# Stepwise redesign of a nanobody against a nuclear transport factor 2 family protein

Target, a nuclear transport factor 2 family protein from Bacteroidota: MTKTEIAKAFSNGEFELTFQYLADNVLWTVVGENYFDCKKAVMNNCEQVSSYFKSVTTNFKMTNMIADNNLVAVCGTAEFIRDDKKANFVSACDVYEFNGNNKLQTITSYCIQEKNRISE

Starting nanobody, numbered sequentially rather than by an antibody scheme: QVQLVESGGGLVQPRGSLRLSCAASGFTLSQYGMSWYRQAPGKEREMVSTILSTLSLTNYSDSVKGRFTISRDNAKNTVYLHMNSLKPEDTAVYYCNAWPSSDIPWGQGTQVTVSS

The two are predicted to dock like this:
């Protein structure tokens, strides 16, 4: 997979496609929230998020992608629907840095949760 | 040594309130999704509520939705279950546990008894 393909897959919650591209010492920071240090911690959070996505209807929409050298930024939104009601709406920008071995070295997520943004 | 210790249970009247606590030691609670479970006599343990590490996304069983609130305090390494409008059907031993891919043992739980 290319850098942009890996970044898109991770931002769309298709995490399993990306695991082979995680550096052993990868760091995933969700700014202002939490961080996950090392491949095991990142994969554990991916499983949590995947489990949540399976429990709701999830609509991902990518709005922009910018790539330059070893950096990829993916911007988009995620709408979550539970029991035919819209539960959450998240606007996000995920910034991916690849190392010299074409592995994900850092993931920085800027997430804004807009609980009442969801159309009725 | 990793462990989870539940507390805050007791005997309460119908429509009463309780706050349960789940204190974690030997591991960093913020790295895991945390869930509350309950087990009534003769029944299987069932999930009551879940809170994720990311964005504090929460999920509730239909039987407790609107009455119970899960929260976490990562600085205190603790998860809470705020229980309101309690019913006799809520009588059970309550447990917390971490997921996914954790080898964290179950605690002893805390008994909640709602008088009928």

Every structure and binding outcome described here is a computational prediction, not a measurement.

## S30R + S53A

Put simply, S30R + S53A is predicted to make the binder stick to the target more tightly. In CDR1, R30 keeps the serine's backbone hydrogen bond to target N34, while its longer side chain lies against N34 and bonds to the backbone of target E33. In CDR2, A53 gives up a side-chain hydrogen bond to target Q48 but keeps the backbone one. Arginine's reach may outweigh that loss. This mutant becomes the incumbent, the best design so far and the base for further replacements.

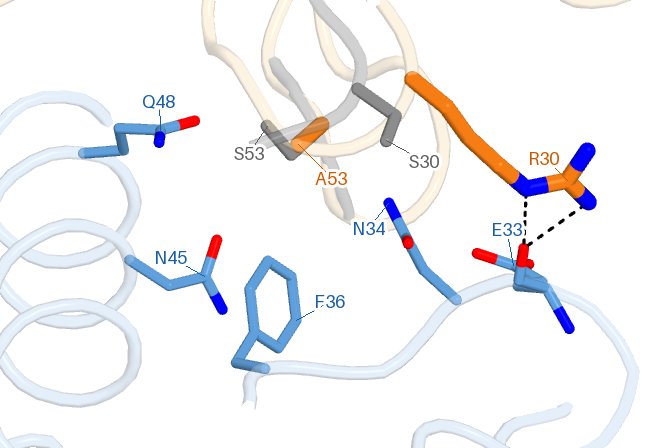
S30R and S53A near target E33, N34, F36 and Q48, with old side chains gray, new ones orange and target residues blue. Dashes in these pictures mark polar contacts in a single prediction; the text goes by what most predictions agree on, which may be fewer bonds.

## R30L + Q31V + L55W

After R30L + Q31V + L55W, the binder is expected to hold the target more loosely than the incumbent does. L30 and V31 lose hydrogen bonds to the backbone of target E33 and Y35, respectively. In CDR2, W55 reaches target V30 and V49 but loses the backbone bond to target Q113. The new nonpolar contacts apparently do not repay the lost bonds, and the incumbent stays.

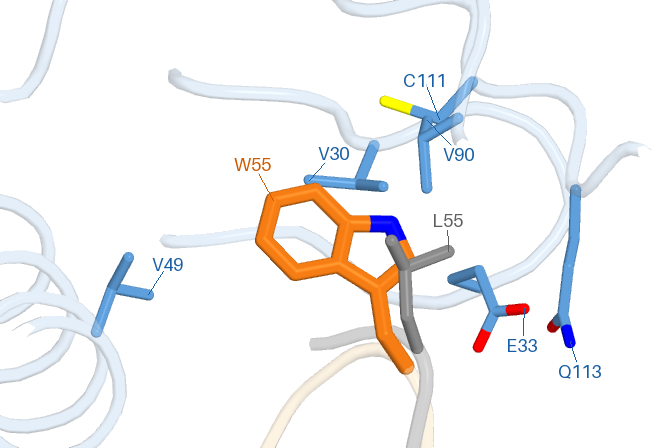
L55W among target V30, E33, V49, C111 and Q113.

## T54I + N59M

Per the model, T54I + N59M probably boosts affinity. In CDR2, I54 trades threonine's hydrogen bond to target N45 for contact with the hydrophobic target residues V30, F36 and V49. M59 gives up hydrogen bonds to target S55 and R82 and instead rests against them and target Y52. Either replacement could help by burying nonpolar surface, and both are carried forward.

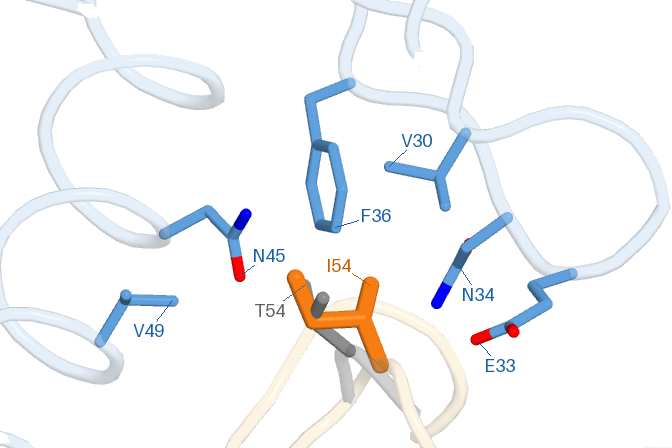
T54I beside target V30, F36, N45 and V49.

## Y32F + A53K

Y32F + A53K likely makes a much looser binder than the incumbent. F32 has no lasting target contact, though tyrosine had little. K53 still touches target F36 but loses its backbone bonds to target N34 and Q48, and binder residues 30, 31 and 33 lose hydrogen bonds too. A long, charged side chain may pry both loops away here. The mutant is dropped.

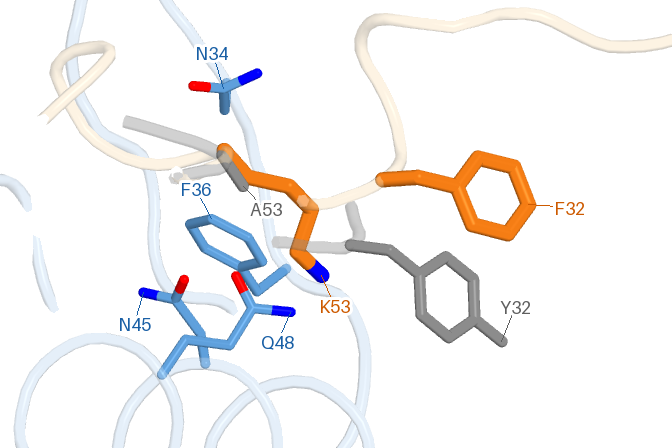
A53K and Y32F near target N34, F36, N45 and Q48.

## R30S + Y32T + S56T

Put simply, R30S + Y32T + S56T weakens predicted binding greatly. S30 keeps only its backbone bond to target N34, losing the arginine's contacts with that residue and target E33. Position 32 only grazes target Q48, and position 56 stays clear of the target, before and after. Losing arginine plausibly contributes, but the contacts hardly explain so large a drop. The incumbent stands.

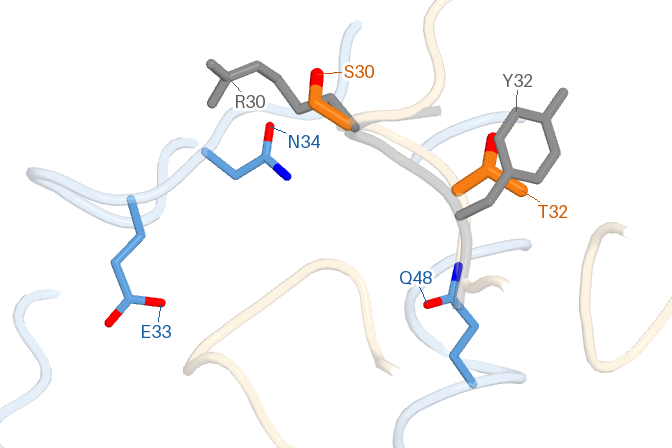
R30S and Y32T near target E33, N34 and Q48.

## A53L + W99N + P100Y

After A53L + W99N + P100Y, the modelled grip is far looser than the incumbent's. The mutant cannot be placed reliably on the target, so its contacts are unknown. In the incumbent, W99 and P100 of CDR3 cover the target helix around E47, Q48 and S51. Disturbing that cover or crowding position 53 could be responsible. Nothing is kept.

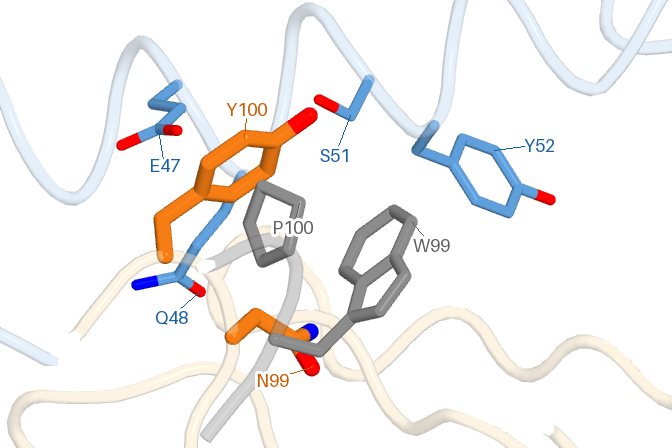
P100Y and W99N, laid onto the earlier design's pose, near target E47, Q48, S51 and Y52.

## L52F + L55F + T58L

Per the model, L52F + L55F + T58L probably lowers affinity sharply. In CDR2, F52 still meets target Q48 and Y52 but loses V49. F55 touches target C111 but loses its contact and backbone bond with target Q113, while position 58 stays peripheral. Rigid rings may fit these sites less well than leucine does. The incumbent remains.

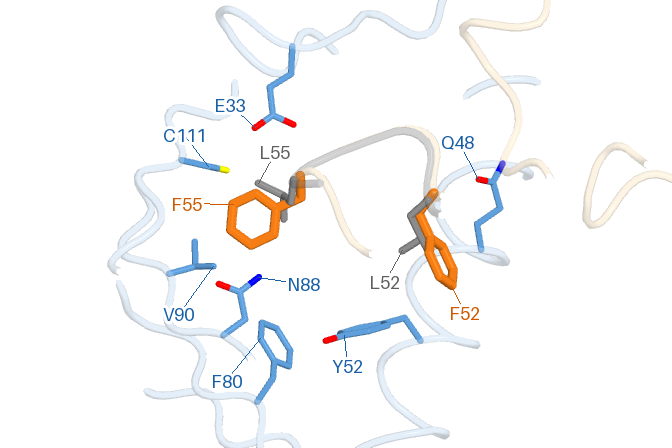
L55F and L52F near target E33, Q48, Y52 and C111.

## L57Q + S101G

L57Q + S101G likely yields a looser binder than the incumbent. Q57 in CDR2 stays against target Y52 and adds a hydrogen bond to it. G101 in CDR3 loses serine's bond to target E47, and binder G33 loses its bond to target Q48. An amide must shed water to bond, so Q57 may gain little to offset these losses. Both replacements are discarded.

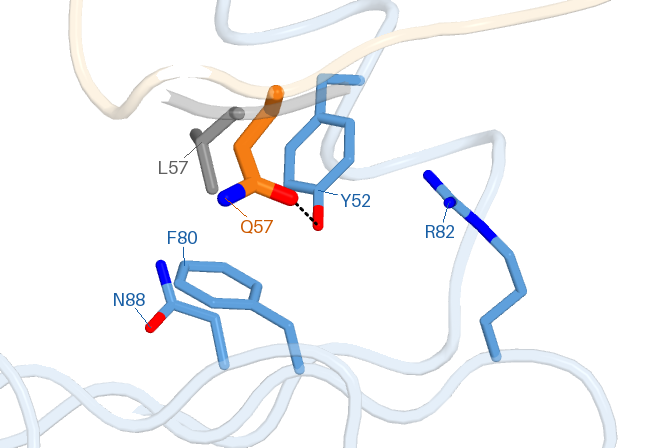
L57Q beside target Y52, F80, R82 and N88.

## R30Y + G33R

Put simply, R30Y + G33R is predicted to make the binder stick far less tightly. Y30 gains contact with target Y35 but loses the bond to target E33. R33 in CDR1 bonds to target S51 but forfeits glycine's backbone bond to target Q48, and CDR3 loses contacts with target E47 and S51. Arginine probably needs room that glycine left free. The incumbent is retained.

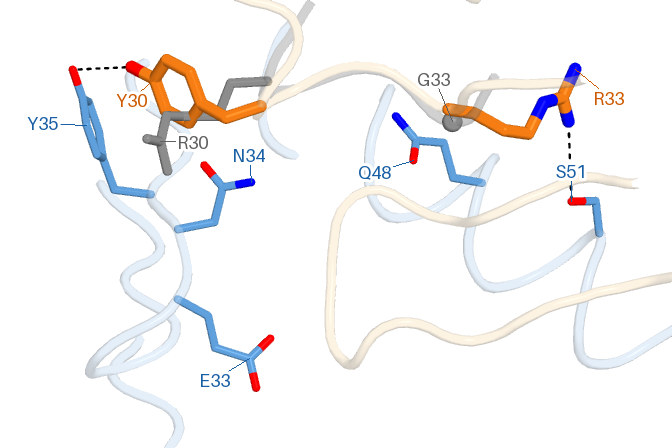
R30Y and G33R near target E33, N34, Y35, Q48 and S51.

## R30S + I54S

After R30S + I54S, the binder is computed to hold on more loosely than the incumbent does. S30 again loses the arginine's contacts with target E33 and N34. S54 keeps touching target F36 and bonds to target N45, but no longer reaches target V30 or V49. Either loss could matter, and neither replacement is kept.

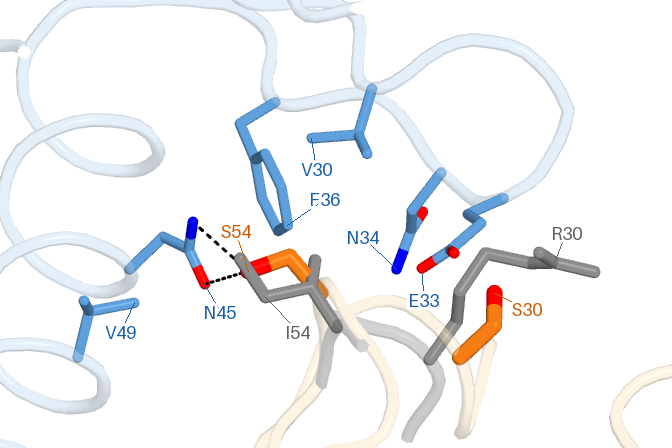
I54S and R30S near target V30, E33, N34, F36, N45 and V49.

## L52N + L55A

Per the model, L52N + L55A probably costs a great deal of affinity, and no dependable binding arrangement emerges. In the incumbent, L52 sits against target Q48, V49 and Y52, and L55 against target Q113. Making one polar and shortening the other may remove the hydrophobic support of CDR2. The mutant is set aside.

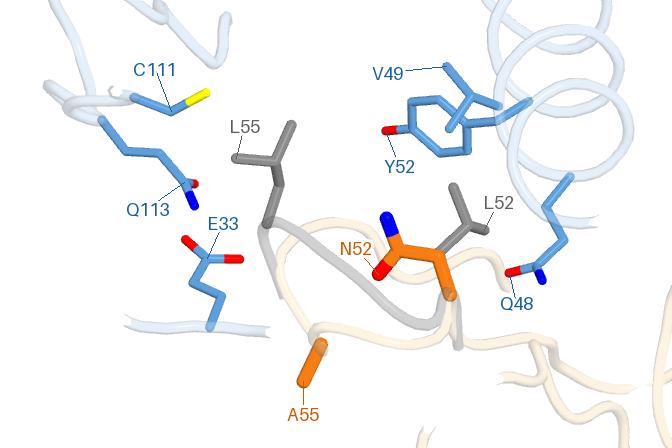
L52N and L55A, laid onto the earlier design's pose, near target E33, Q48, V49, Y52 and Q113.

## Y32F + L55I + P100K

Y32F + L55I + P100K likely loosens binding relative to the incumbent. F32 and I55 reproduce the contacts of the residues they replace. K100 bonds to target S51 but gives up proline's fit against target E47, Q48 and S51, and binder A53 loses its bond to target Q48. Losing the compact, rigid proline is a plausible cause. The incumbent carries on.

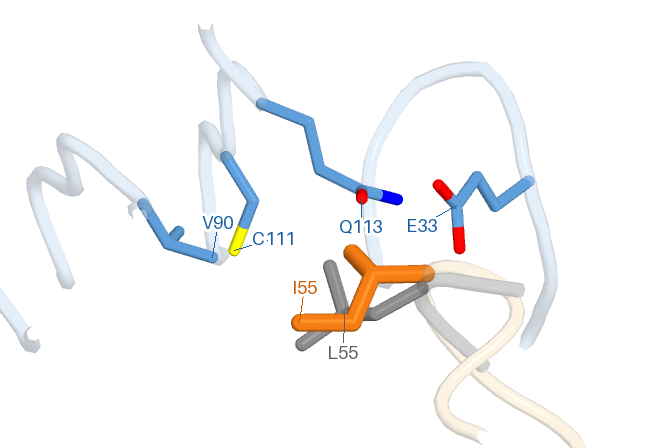
L55I beside target E33, V90, C111 and Q113.

## Y32L + S56G

Put simply, Y32L + S56G tightens predicted binding. The contacts do not explain why: L32 merely brushes target Q48, as tyrosine did, and neither serine nor glycine at 56 engages the target steadily. The effect may lie in loop shape, since glycine permits backbone turns that other residues resist. This mutant is the new incumbent.

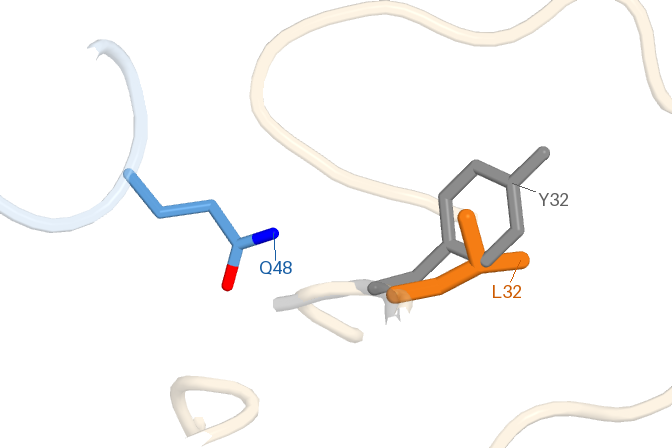
Y32L near target Q48.

## A53S + L55I

After A53S + L55I, the expected hold is looser than the incumbent's. S53 loses contact with target F36 but adds hydrogen bonds to target N45 and Q48. I55 shifts toward target V90 and C111 and loses target Q113, while binder L52 loses target V49 and binder T58 its backbone bond to target R82. Isoleucine branches next to the backbone and may seat CDR2 less well. The pair is not kept.

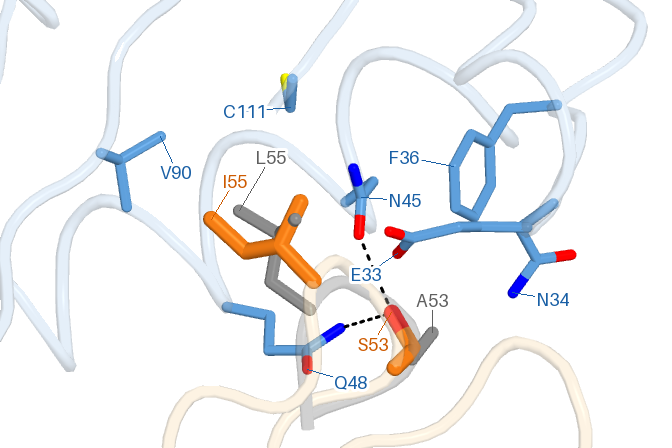
L55I and A53S near target E33, F36, N45, Q48, V90 and C111.

## A53S + I54S + W99F

Per the model, A53S + I54S + W99F probably raises affinity. S53 again bonds to target N45 and Q48, this time with L55 intact. S54 gives up isoleucine's hydrophobic contacts, and the smaller F99 keeps target S51 but leaves Q48. Binder L55 gains target C111, and binder M59 gains target S51.

Both serines appeared earlier in weaker mutants, so their value may depend on their companions. Smaller residues at 54 and 99 perhaps let S53 settle into its bonds, though no replacement is isolated. All three enter the incumbent.

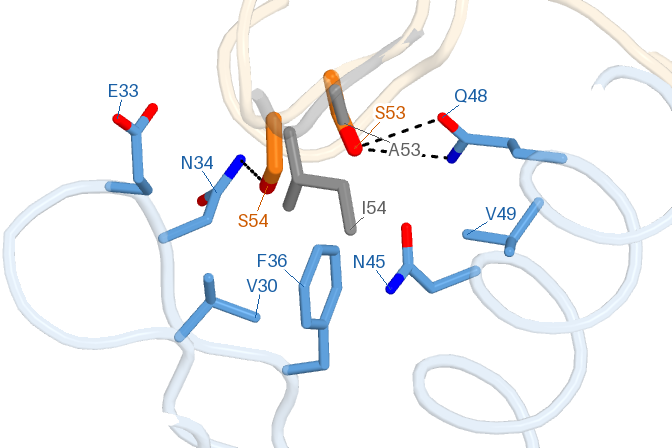
A53S and I54S near target V30, N34, F36, N45, Q48 and V49.

## S53G + L57D

S53G + L57D likely makes a far looser binder than the incumbent, and its position on the target is uncertain. Glycine lacks the hydroxyl that bonded to target N45 and Q48. Aspartate puts a charge where leucine met the ring of target Y52, which is probably costly to bury. The incumbent is unchanged.

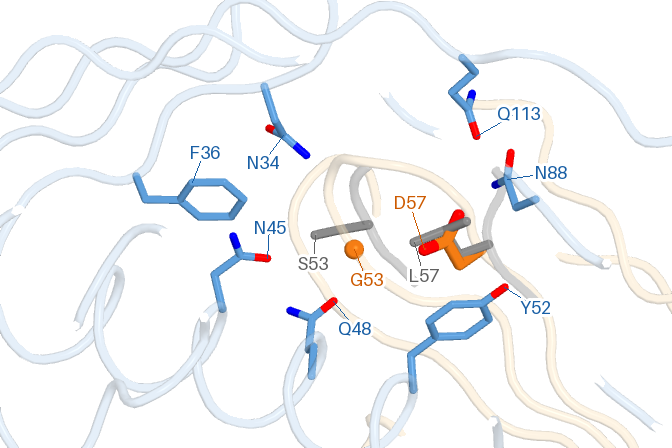
S53G and L57D, laid onto the earlier design's pose, near target N34, N45, Q48 and Y52.

## Q31T + L52Y + T58D

Put simply, Q31T + L52Y + T58D is predicted to make the binder stick less tightly. T31 preserves the contacts with target F36 and Q48, and binder Y52 adds hydrogen bonds to target S51 and the backbone of target Y52. However, D58 loses the backbone bond to target R82, and binder M59 leaves target S51 and Y52. The larger ring may displace methionine. None of the replacements is kept.

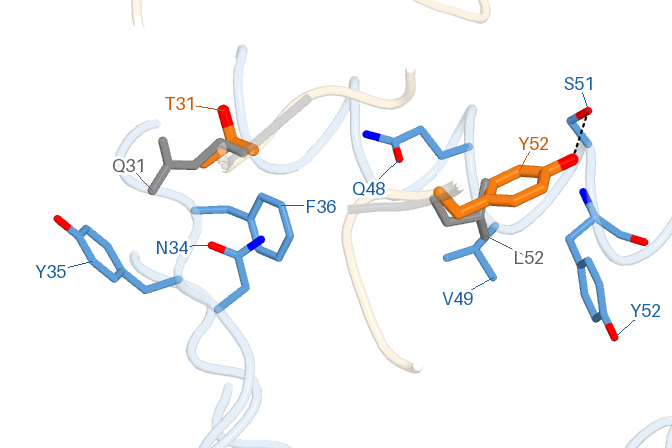
Q31T and L52Y near target F36, Q48, S51 and Y52.

## S54Q + L57W + M59S

After S54Q + L57W + M59S, the modelled hold is weaker than the incumbent's. Q54 engages target F36 and N45, and W57 spreads across target Y52, F53, F80 and V90 and bonds to target Q113. S59, though, loses methionine's contacts with target S51, Y52 and S55. That loss, or strain from the bulkier residues, may outweigh the additions. The incumbent stays.

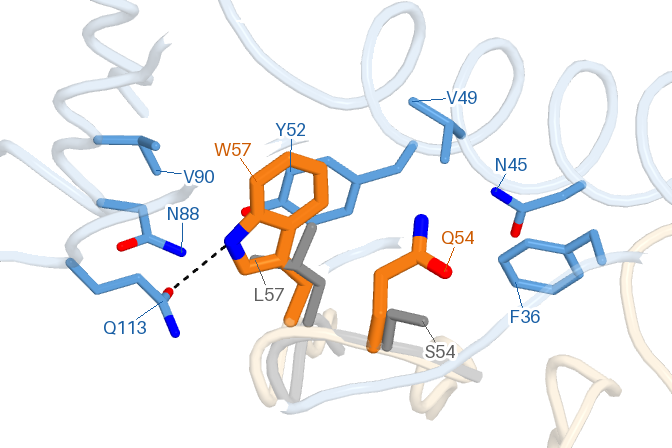
L57W and S54Q near target F36, N45, Y52, V90 and Q113.

## Q31I + L55R

Per the model, Q31I + L55R probably reduces affinity severely. I31 keeps glutamine's contacts with target F36 and Q48. R55 stays against target E33 without forming a salt bridge, and loses target C111 and Q113. An unpaired charge in leucine's place seems the likelier culprit. The mutant is dropped.

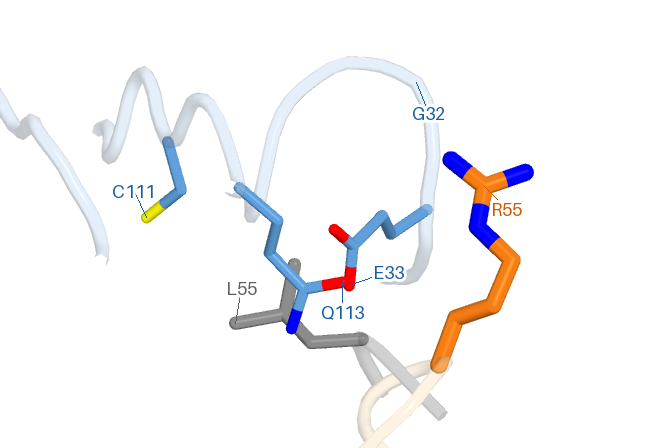
L55R beside target G32, E33, C111 and Q113.

## The resulting design

The best design overall carries S30R + Y32L + T54S + S56G + N59M + W99F, with position 53 back at serine. Its interface is modelled confidently, and it is predicted to bind far better than the starting nanobody.

Final sequence: QVQLVESGGGLVQPRGSLRLSCAASGFTLRQLGMSWYRQAPGKEREMVSTILSSLGLTMYSDSVKGRFTISRDNAKNTVYLHMNSLKPEDTAVYYCNAFPSSDIPWGQGTQVTVSS

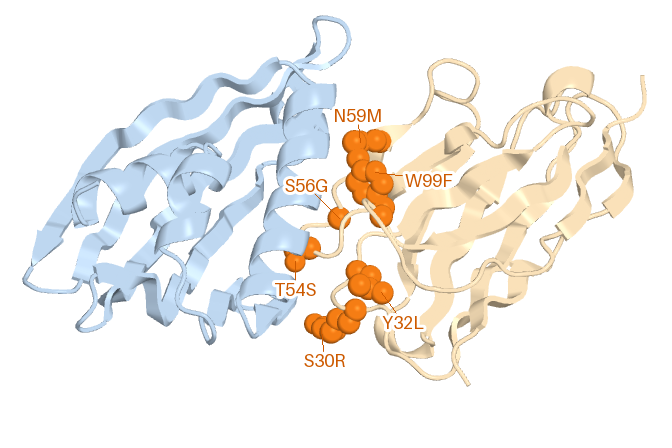
The final complex, with the target pale blue, the binder pale orange and side chains that differ from the start as orange spheres.

## What this target wants from a binder

The predictions favor an interface centered on target Q48, which bonds to the backbone of binder Q31, G33 and S53. That appears to call for glycine at 33 and a small side chain, serine or alanine, at 53. Arginine is favored at 30, where it reaches the backbone of target E33.

CDR2 supplies much of the hydrophobic contact. The predictions favor leucine at 52 and 57 against target Y52, leucine at 55 against target E33, C111 and Q113, and methionine at 59 along the target helix. In CDR3, they favor an aromatic residue at 99 against target S51 and proline at 100 against target E47. Position 54 accepts isoleucine or serine depending on context, while L32 and G56 appear helpful as a pair despite having little target contact.

The predictions argue against bulk at 33 or 53 and against swapping the CDR2 leucines for aromatic, polar or charged residues. Because replacements always come in groups, these preferences are inferences. Extra contacts alone are a poor guide, as several mutants add them and are still predicted to bind more weakly.